# Antibody Fv design against a Streptomyces periplasmic binding protein

The target is a periplasmic binding protein from Streptomyces.

Target sequence: MKTAYRKQIETTTWAPLSGGPSGKFFLGTPLVTGARDVGLRIGAGLPEKEAGFVLKSYEEMDVLKDCDALIYSVQADGKPTPTTQALLDHKLWKGVPAVKAGRAFPSRHFVMANYTFAIATVDEIEGMLKKM

Starting Fv, with each chain numbered sequentially: VH: DVQLQESGPSLVKPSQTLSLTCSVTGDSVSSNGWSWIRKFPGNRLEYMGFVYSDGDVDYNPSLKSRISITRDTSKNQYYLDLNSVTTEDTATYYCANHNLKYWGQGTLVTVSA VL: DIVLTQSPATLSVTPGNSVSLSCRASQSVDANLHWYQQKSHESPRLLIKYAVMLVSGIPSRFSGSGSGTDFTLSINSVETEDFGMYFCQQTEGPTSTFGGGTKLEIK

Computed backbone of the complex, before any changes:
Amino acid sequence: MKTAYRKQIETTTWAPLSGGPSGKFFLGTPLVTGARDVGLRIGAGLPEKEAGFVLKSYEEMDVLKDCDALIYSVQADGKPTPTTQALLDHKLWKGVPAVKAGRAFPSRHFVMANYTFAIATVDEIEGMLKKM
Amino acid sequence: DVQLQESGPSLVKPSQTLSLTCSVTGDSVSSNGWSWIRKFPGNRLEYMGFVYSDGDVDYNPSLKSRISITRDTSKNQYYLDLNSVTTEDTATYYCANHNLKYWGQGTLVTVSA
Amino acid sequence: DIVLTQSPATLSVTPGNSVSLSCRASQSVDANLHWYQQKSHESPRLLIKYAVMLVSGIPSRFSGSGSGTDFTLSINSVETEDFGMYFCQQTEGPTSTFGGGTKLEIK
């Protein structure tokens, strides 16, 4: 993984996210995950070393505009939760540059405990890098 | 915001080593990857090499026998050494960040006897 | 090395008109193609990344299109500040390369 995609990993920035309460979404930082093991650079102003996430309103979606790729949570069947689907259907989401470029990827390995999410597996990250 | 600035001699004699410094502010040299690019007379750009966040390097094969990119994390600087220069190495040299969004101002280096 | 051929070498345009600049790759670079502007005595400025993604702070009159081997940078309603050199860059190959540039000048 690291050797085959090393320059791509070092030159792109990513943001993991999921839908939140009405009109809001979560941005999370991976703690110990495939994304961290691969060494993905996390953008959108998230602290790389701290556990947690921030809650953003849809009007704050500009924080994503410089990210090269996004990862959003889906359930085991591949379907987003209703709150994530609401985010994906919103006009501001559709205007995000990475979304328009087809670089918003689902991940089935997010843990949704109290609006916290898990981090994509190494295999999921490799699949996303191949599509970039 | 990240700022980069090249420094070094503007004149180098043939067969000598061209040595340049890139000083970085607004980001840590150890937290990122960094590039050297040069622009020849006639507006031709050449990607010279890249230093990864762990210090490994990736060089343009056309330069691989002559180029060295190193860094000093305590000074927040990274360096270009180009050995055995000729007049064909006359160019404006730029340092840039990992995705080439931020560039230094460029420094013209003339190789002349 | 992957060769990028930019055309035309020089493009003369009256401000207010729209232009398209071409970059053609010698082999597929997928979407790993980026566009830069360079004005006299300035450093290159990243305009478009990954063929189509407008960089933050770049005016919306700039847009990119294409994939594979044929790429276009479009400037809708050229302004006087847009004159200068335009370069494409590929990052698909093991060695990144740039096109020879297109000079955009006032007609």

Every structure and outcome here reflects a computational prediction of the interface rather than a laboratory measurement.

## Around the target's Arg6–Thr11 helix

Compared with the starting design, the first incumbent, the variant carrying VH S53F shows a large predicted loss of affinity. VH Ser53, in CDR-H2, hydrogen-bonds to target Glu10 through both backbone and side chain. Phenylalanine has no hydroxyl and is much bulkier, and either difference could explain why the variant has no reliable modelled placement.

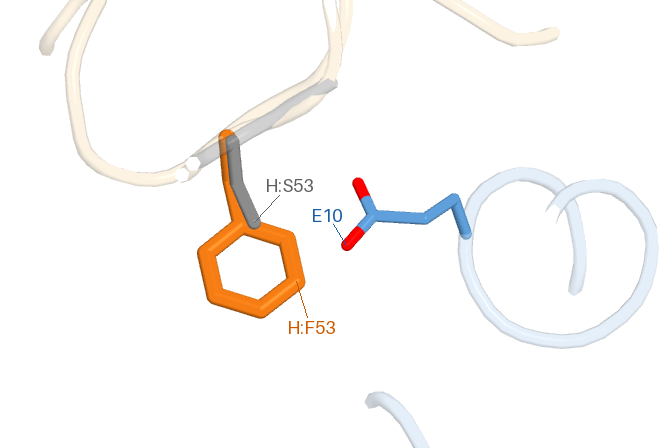
VH S53F is overlaid on the earlier design's pose near target Glu10, with the old side chain gray, the new one orange and the target blue. Throughout, dashed lines are the polar contacts of just the one model drawn; the discussion ignores those that don't recur across predictions.

Should the binder carry VL P94D, its affinity is predicted to hold roughly steady. This CDR-L3 position only grazes target Lys7, whether it holds proline or aspartate. The added negative charge finds no salt bridge, and proline stays.

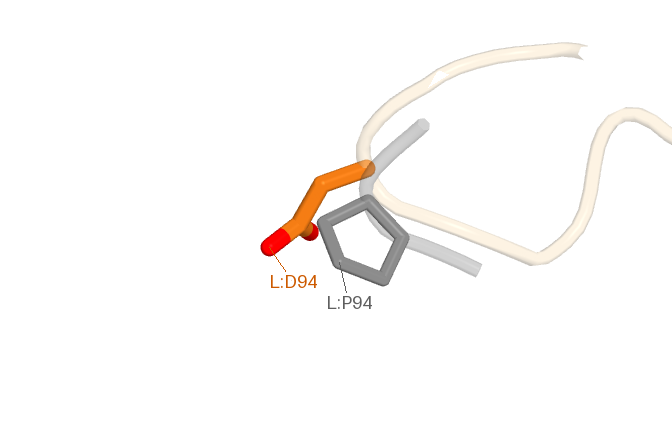
VL P94D is shown with no target residue close enough to be drawn.

For the variant carrying VH Y52S and VL S56L, the computed association is strongly disfavored relative to the incumbent. VH Tyr52 lies against target Arg6, Lys7 and Glu10, while VL Ser56, in CDR-L2, rests on target Lys65. Serine cannot cover the stretch of helix that an aromatic ring does, which may be why no dependable pose emerges, though the leucine could also contribute.

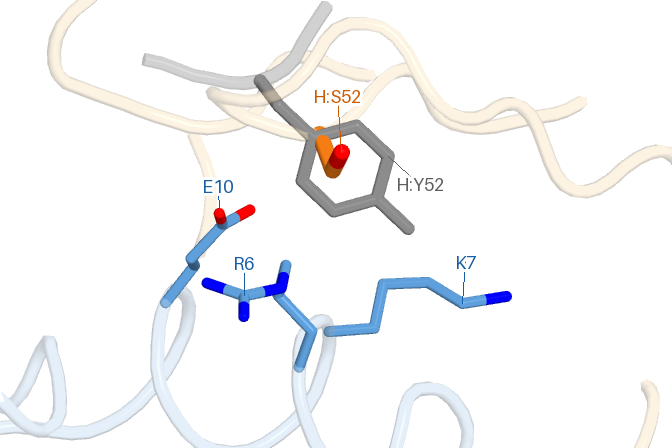
VH Y52S is shown with target Arg6, Lys7 and Glu10.

When VH Y52R and VH H98F are introduced, the modelled complex is much weaker, and its geometry is uncertain. Arginine at VH 52 would bring positive charge toward target Arg6 and Lys7. In CDR-H3, phenylalanine replaces a polar ring that packs against target Thr11 with a larger, nonpolar one. Either replacement could be responsible.

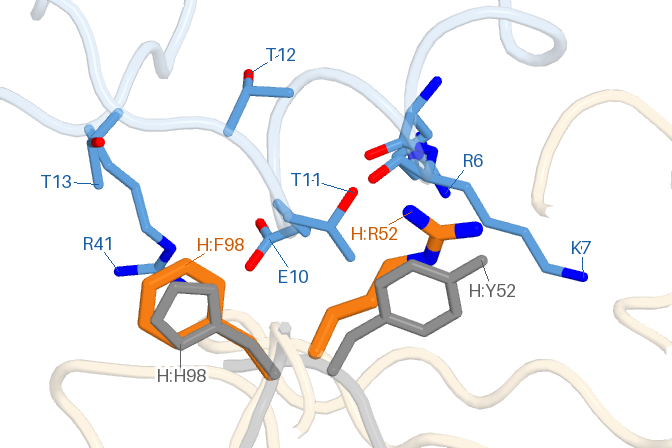
VH Y52R and VH H98F are shown with nearby target residues, including Arg6, Lys7, Glu10 and Thr11.

## CDR-L2 and the other loops of the binding site

With VL S56N, predicted binding comes out about equal to the incumbent's. Asparagine keeps the serine's packing against target Lys65 and adds a hydrogen bond to it. Such a bond may do little more than replace one to water, and the starting design remains the incumbent.

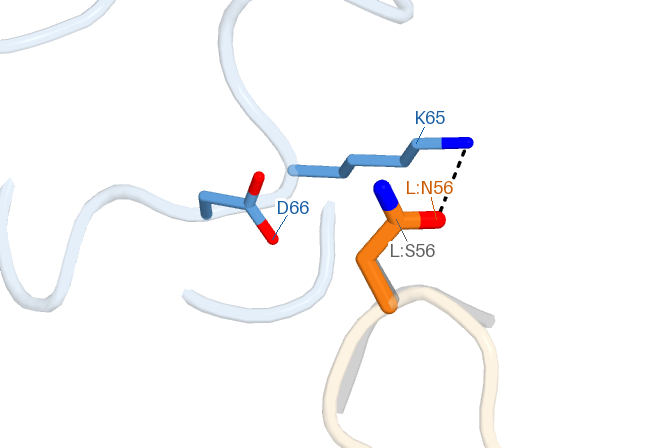
VL S56N is shown with target Lys65 and Asp66.

Compared with the incumbent, the variant carrying VH D56G and VL A31T shows a predicted gain in affinity. VH Asp56 packs against target Arg6 and forms a salt bridge with it, whereas glycine hardly reaches it. In CDR-L1, alanine only brushes target Arg103, but threonine hydrogen-bonds to it.

The new bond may help, and the lost salt bridge may be dispensable because VH Asp54 also pairs with target Arg6. The two effects cannot be separated, and both replacements enter the new incumbent.

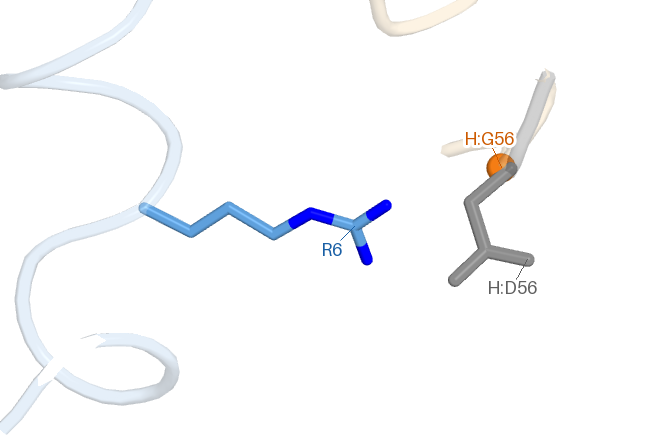
VH D56G is shown with target Arg6.

Should the binder carry VH G33N and VL S56K, its affinity is expected to fall sharply. VH Gly33, in CDR-H1, just touches target Glu10, so a side chain there may crowd the helix. In this incumbent, VL Ser56 rests on target Lys65 and hydrogen-bonds to target Asp66, and lysine could be repelled by the former or attracted to the latter. With no trustworthy pose, the cause stays open.

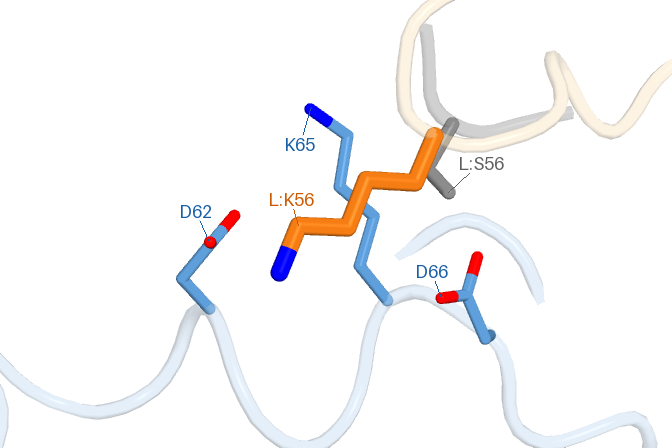
VL S56K is shown with target Asp62, Lys65 and Asp66.

For the variant carrying VH S53G and VL N32P, the predicted association is heavily disfavored. Glycine removes the hydroxyl that bonds to target Glu10. VL Asn32 makes only glancing contact with target Arg103 and Met132, but proline could reshape CDR-L1. The complex cannot be placed with confidence, which fits a need for the serine without proving it.

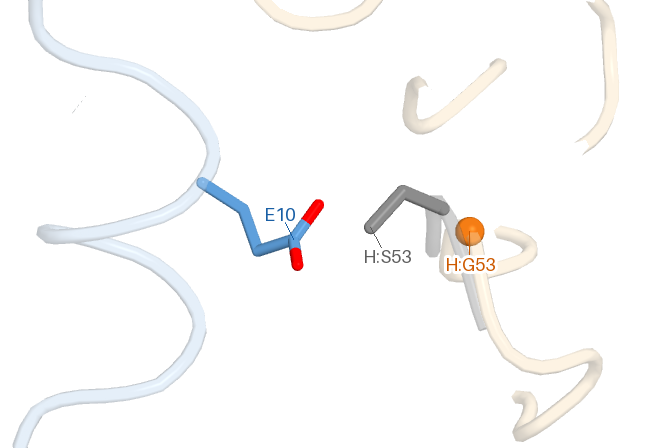
VH S53G is shown with target Glu10.

When VL M53I and VL L54F are introduced, the computed complex is far weaker and has no well-defined arrangement. VL Met53 lies across a small nonpolar patch formed by target Pro97, Ala98 and Ala101, while VL Leu54 only skims target Pro97. Branched isoleucine may follow this surface less well than flexible methionine, or the phenylalanine may disturb CDR-L2.

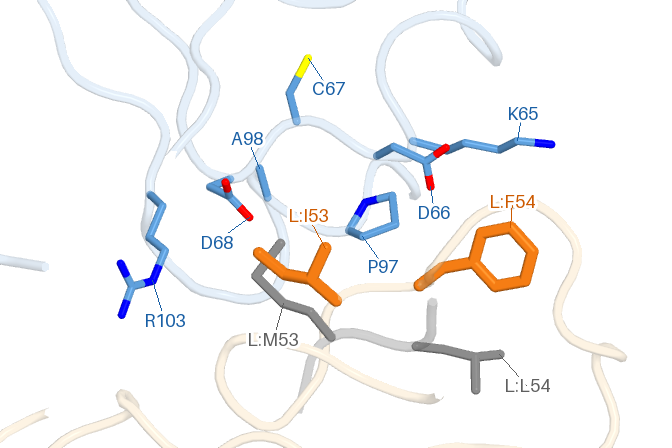
VL M53I and VL L54F are shown with nearby target residues, including Asp66, Asp68, Pro97 and Ala98.

## The target's charged loops

With VH H98F and VL T31V, predicted binding comes out much weaker than for the incumbent. VH His98 here packs against target Thr11 and Arg41, and VL Thr31 hydrogen-bonds to target Arg103. Valine resembles threonine in shape but cannot make that bond. As in the earlier variant with VH Phe98, no convincing pose appears, which casts suspicion on phenylalanine, although it is not tested alone.

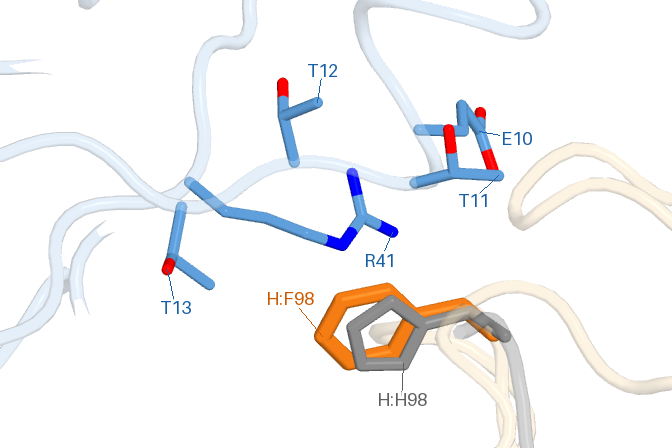
VH H98F is shown with nearby target residues, including Glu10, Thr11 and Arg41.

Compared with the incumbent, the variant carrying VH N32Y and VL K49H shows a steep predicted loss of affinity, with no settled binding geometry. VH Asn32, in CDR-H1, hydrogen-bonds to target Arg41. The framework residue VL Lys49 bonds to the backbone of target Asp66 and forms a salt bridge with target Asp68. Histidine, shorter and mostly uncharged, probably cannot serve this acidic loop as well, but a rigid tyrosine at VH 32 may also fit poorly.

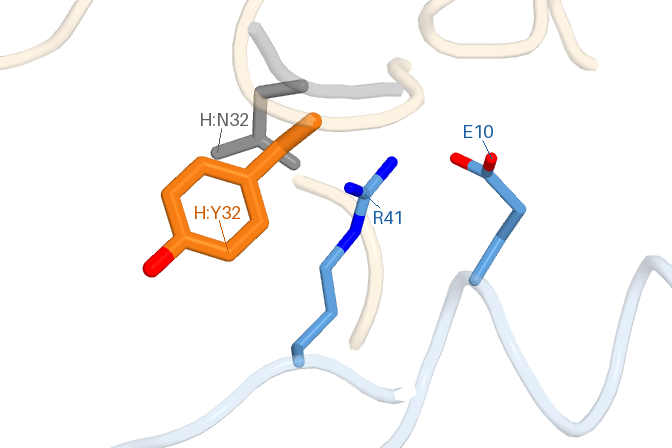
VH N32Y is shown with target Glu10 and Arg41.

Should the binder carry VH K101R, its computed affinity stays about level. The CDR-H3 lysine forms a salt bridge with target Asp66, whereas arginine makes only marginal contact. That bridge therefore seems to contribute little. The incumbent keeps its lysine.

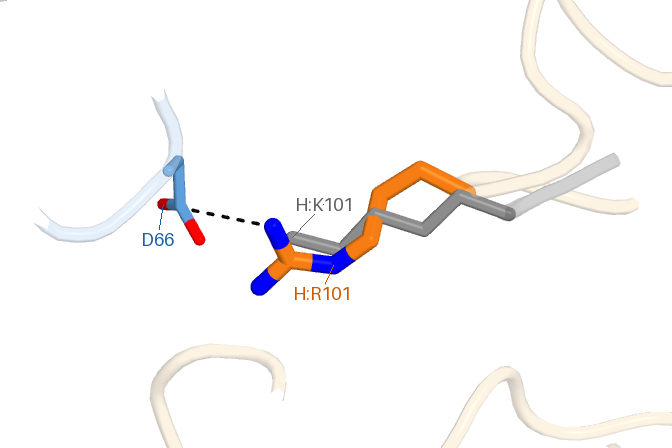
VH K101R is shown with target Asp66.

For the variant carrying VL Y50L, the modelled association is greatly disfavored. VL Tyr50, in CDR-L2, packs against target Asp68 and Arg103, and with leucine the Fv finds no assured position. This single replacement suggests that a flat ring with a polar tip suits these charged neighbors better than a branched aliphatic group does.

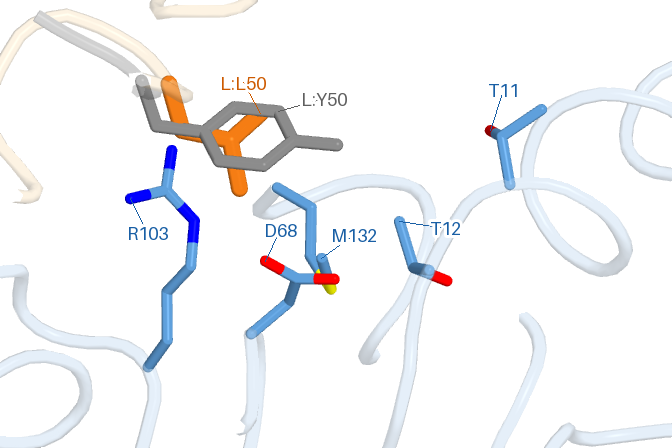
VL Y50L is shown with nearby target residues, including Asp68, Arg103 and Met132.

## Target Glu10 and Arg41

When VH Y52L and VH S53T are introduced, the predicted complex is much weaker and its pose doubtful. Leucine lacks the broad face that tyrosine presents to target Arg6, Lys7 and Glu10. Threonine retains a hydroxyl for target Glu10, though its methyl group could misalign it. Keeping a hydroxyl at VH 53 is not enough in this combination.

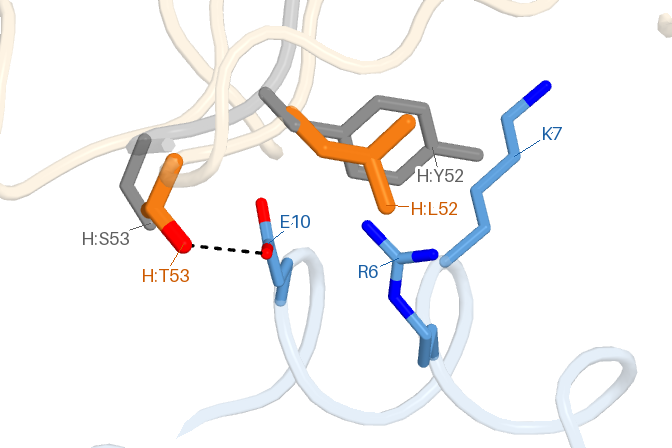
VH Y52L and VH S53T are shown with target Arg6, Lys7 and Glu10.

With VH H98N, predicted binding comes out stronger than for the incumbent. Histidine packs against target Thr11 and Arg41. Asparagine gives up the arginine contact, keeps the threonine contact and adds a hydrogen bond to the backbone of target Glu10. A compact amide apparently suits this site, an inference consistent with the poor showing of both phenylalanine variants. This variant becomes the incumbent.

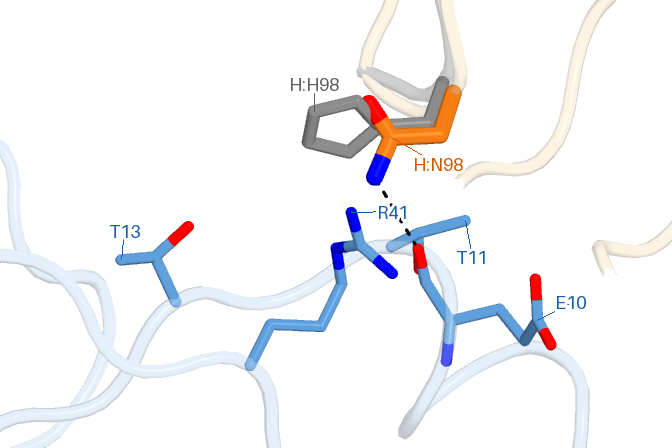
VH H98N is shown with target Glu10, Thr11, Thr13 and Arg41.

Compared with the incumbent, the variant carrying VH Y52L and VH S53A shows a large computed loss of affinity. It surrenders both the ring that covers the target helix and the hydroxyl that bonds to target Glu10, and no credible pose results. Alanine in place of threonine does not rescue the leucine variant, so threonine's branching is unlikely to be the whole explanation for the earlier loss.

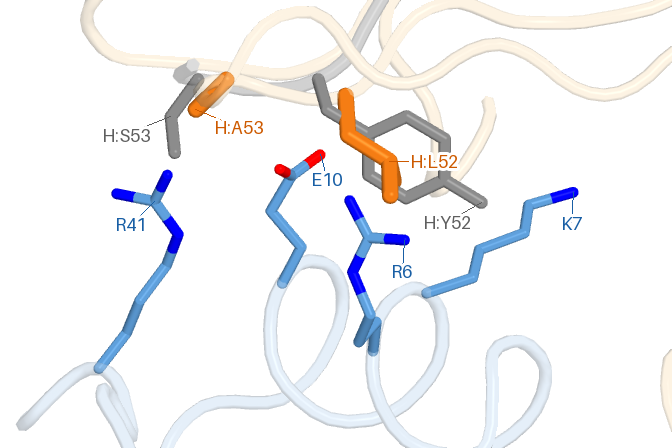
VH Y52L and VH S53A are shown with target Arg6, Lys7, Glu10 and Arg41.

Should the binder carry VH N32R and VL D30K, its affinity is predicted to rise. VH Asn32 both packs against and hydrogen-bonds to target Arg41. Arginine keeps the packing but loses the bond and brings like charges together. In CDR-L1, VL Asp30 has no steady target contact, while lysine lightly touches target Lys130 and Met132.

Elsewhere, the backbone of VH Gly33 gains a hydrogen bond to target Glu10. Lost are the packing of VH Asn98 on target Thr11, the salt bridge from VH Lys101 to target Asp66 and the bond from VL Thr31 to target Arg103. These contacts do not readily explain the gain, and neither replacement can be credited alone. Both are carried forward.

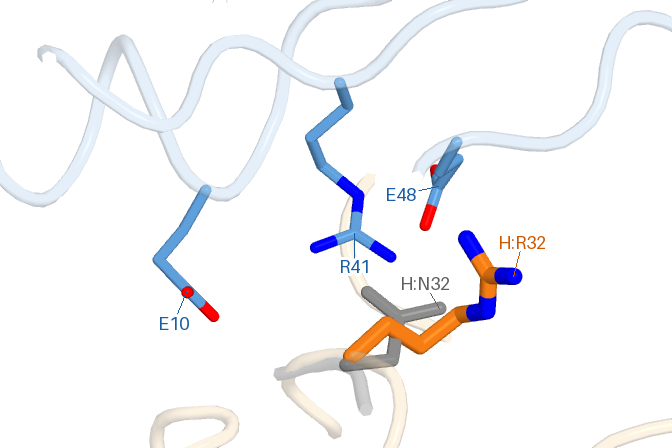
VH N32R is shown with target Glu10, Arg41 and Glu48.

## The interface as a whole

The best design combines VH N32R, D56G and H98N with VL D30K and A31T. It has a confidently modelled interface and is predicted to bind far better than the starting Fv.

Its sequence is: VH: DVQLQESGPSLVKPSQTLSLTCSVTGDSVSSRGWSWIRKFPGNRLEYMGFVYSDGGVDYNPSLKSRISITRDTSKNQYYLDLNSVTTEDTATYYCANNNLKYWGQGTLVTVSA VL: DIVLTQSPATLSVTPGNSVSLSCRASQSVKTNLHWYQQKSHESPRLLIKYAVMLVSGIPSRFSGSGSGTDFTLSINSVETEDFGMYFCQQTEGPTSTFGGGTKLEIK

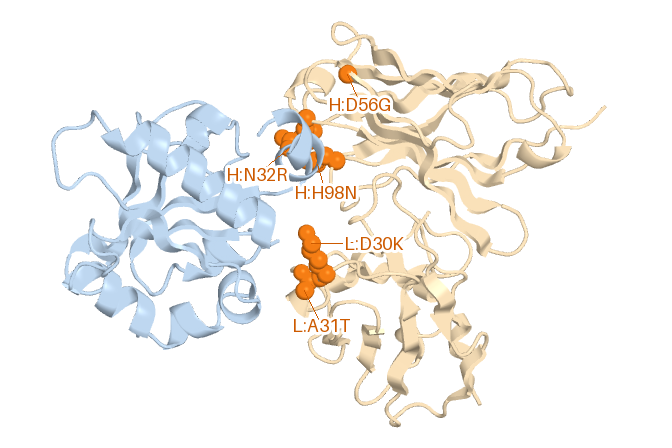
The whole final complex is shown with the target pale blue, the binder pale orange and the side chains that differ from the start as orange spheres.

The predictions favor a binder that surrounds target Glu10 with hydrogen bonds, supplied by a small hydroxyl at VH 53, a compact amide at VH 98 and the backbone of VH Gly33. Aromatic rings at VH Phe50 and Tyr52 cover the same helix, while the carboxylates of VH Asp54 and Asp58 pair with target Arg6 and Lys7. VH Ser31 and Arg32 meet target Arg41.

On the VL side, the favored design has a long, positive side chain at Lys49 for target Asp66 and Asp68, and an aromatic ring at Tyr50 against target Asp68 and Arg103. Nonpolar VL Val52 and Met53 cover the patch around target Ala101.

The clearest things to avoid are phenylalanine at VH 53 and leucine at VL 50, each of which causes a large predicted loss alone. Replacing VH Tyr52, VH Gly33, VL Lys49 or VL Met53, or putting phenylalanine at VH 98, also looks risky, though that evidence comes only from paired replacements. VL 94, VL 56 and VH 101 each tolerate a change without clear benefit, and the salt bridges from VH 56 and VH 101 appear optional.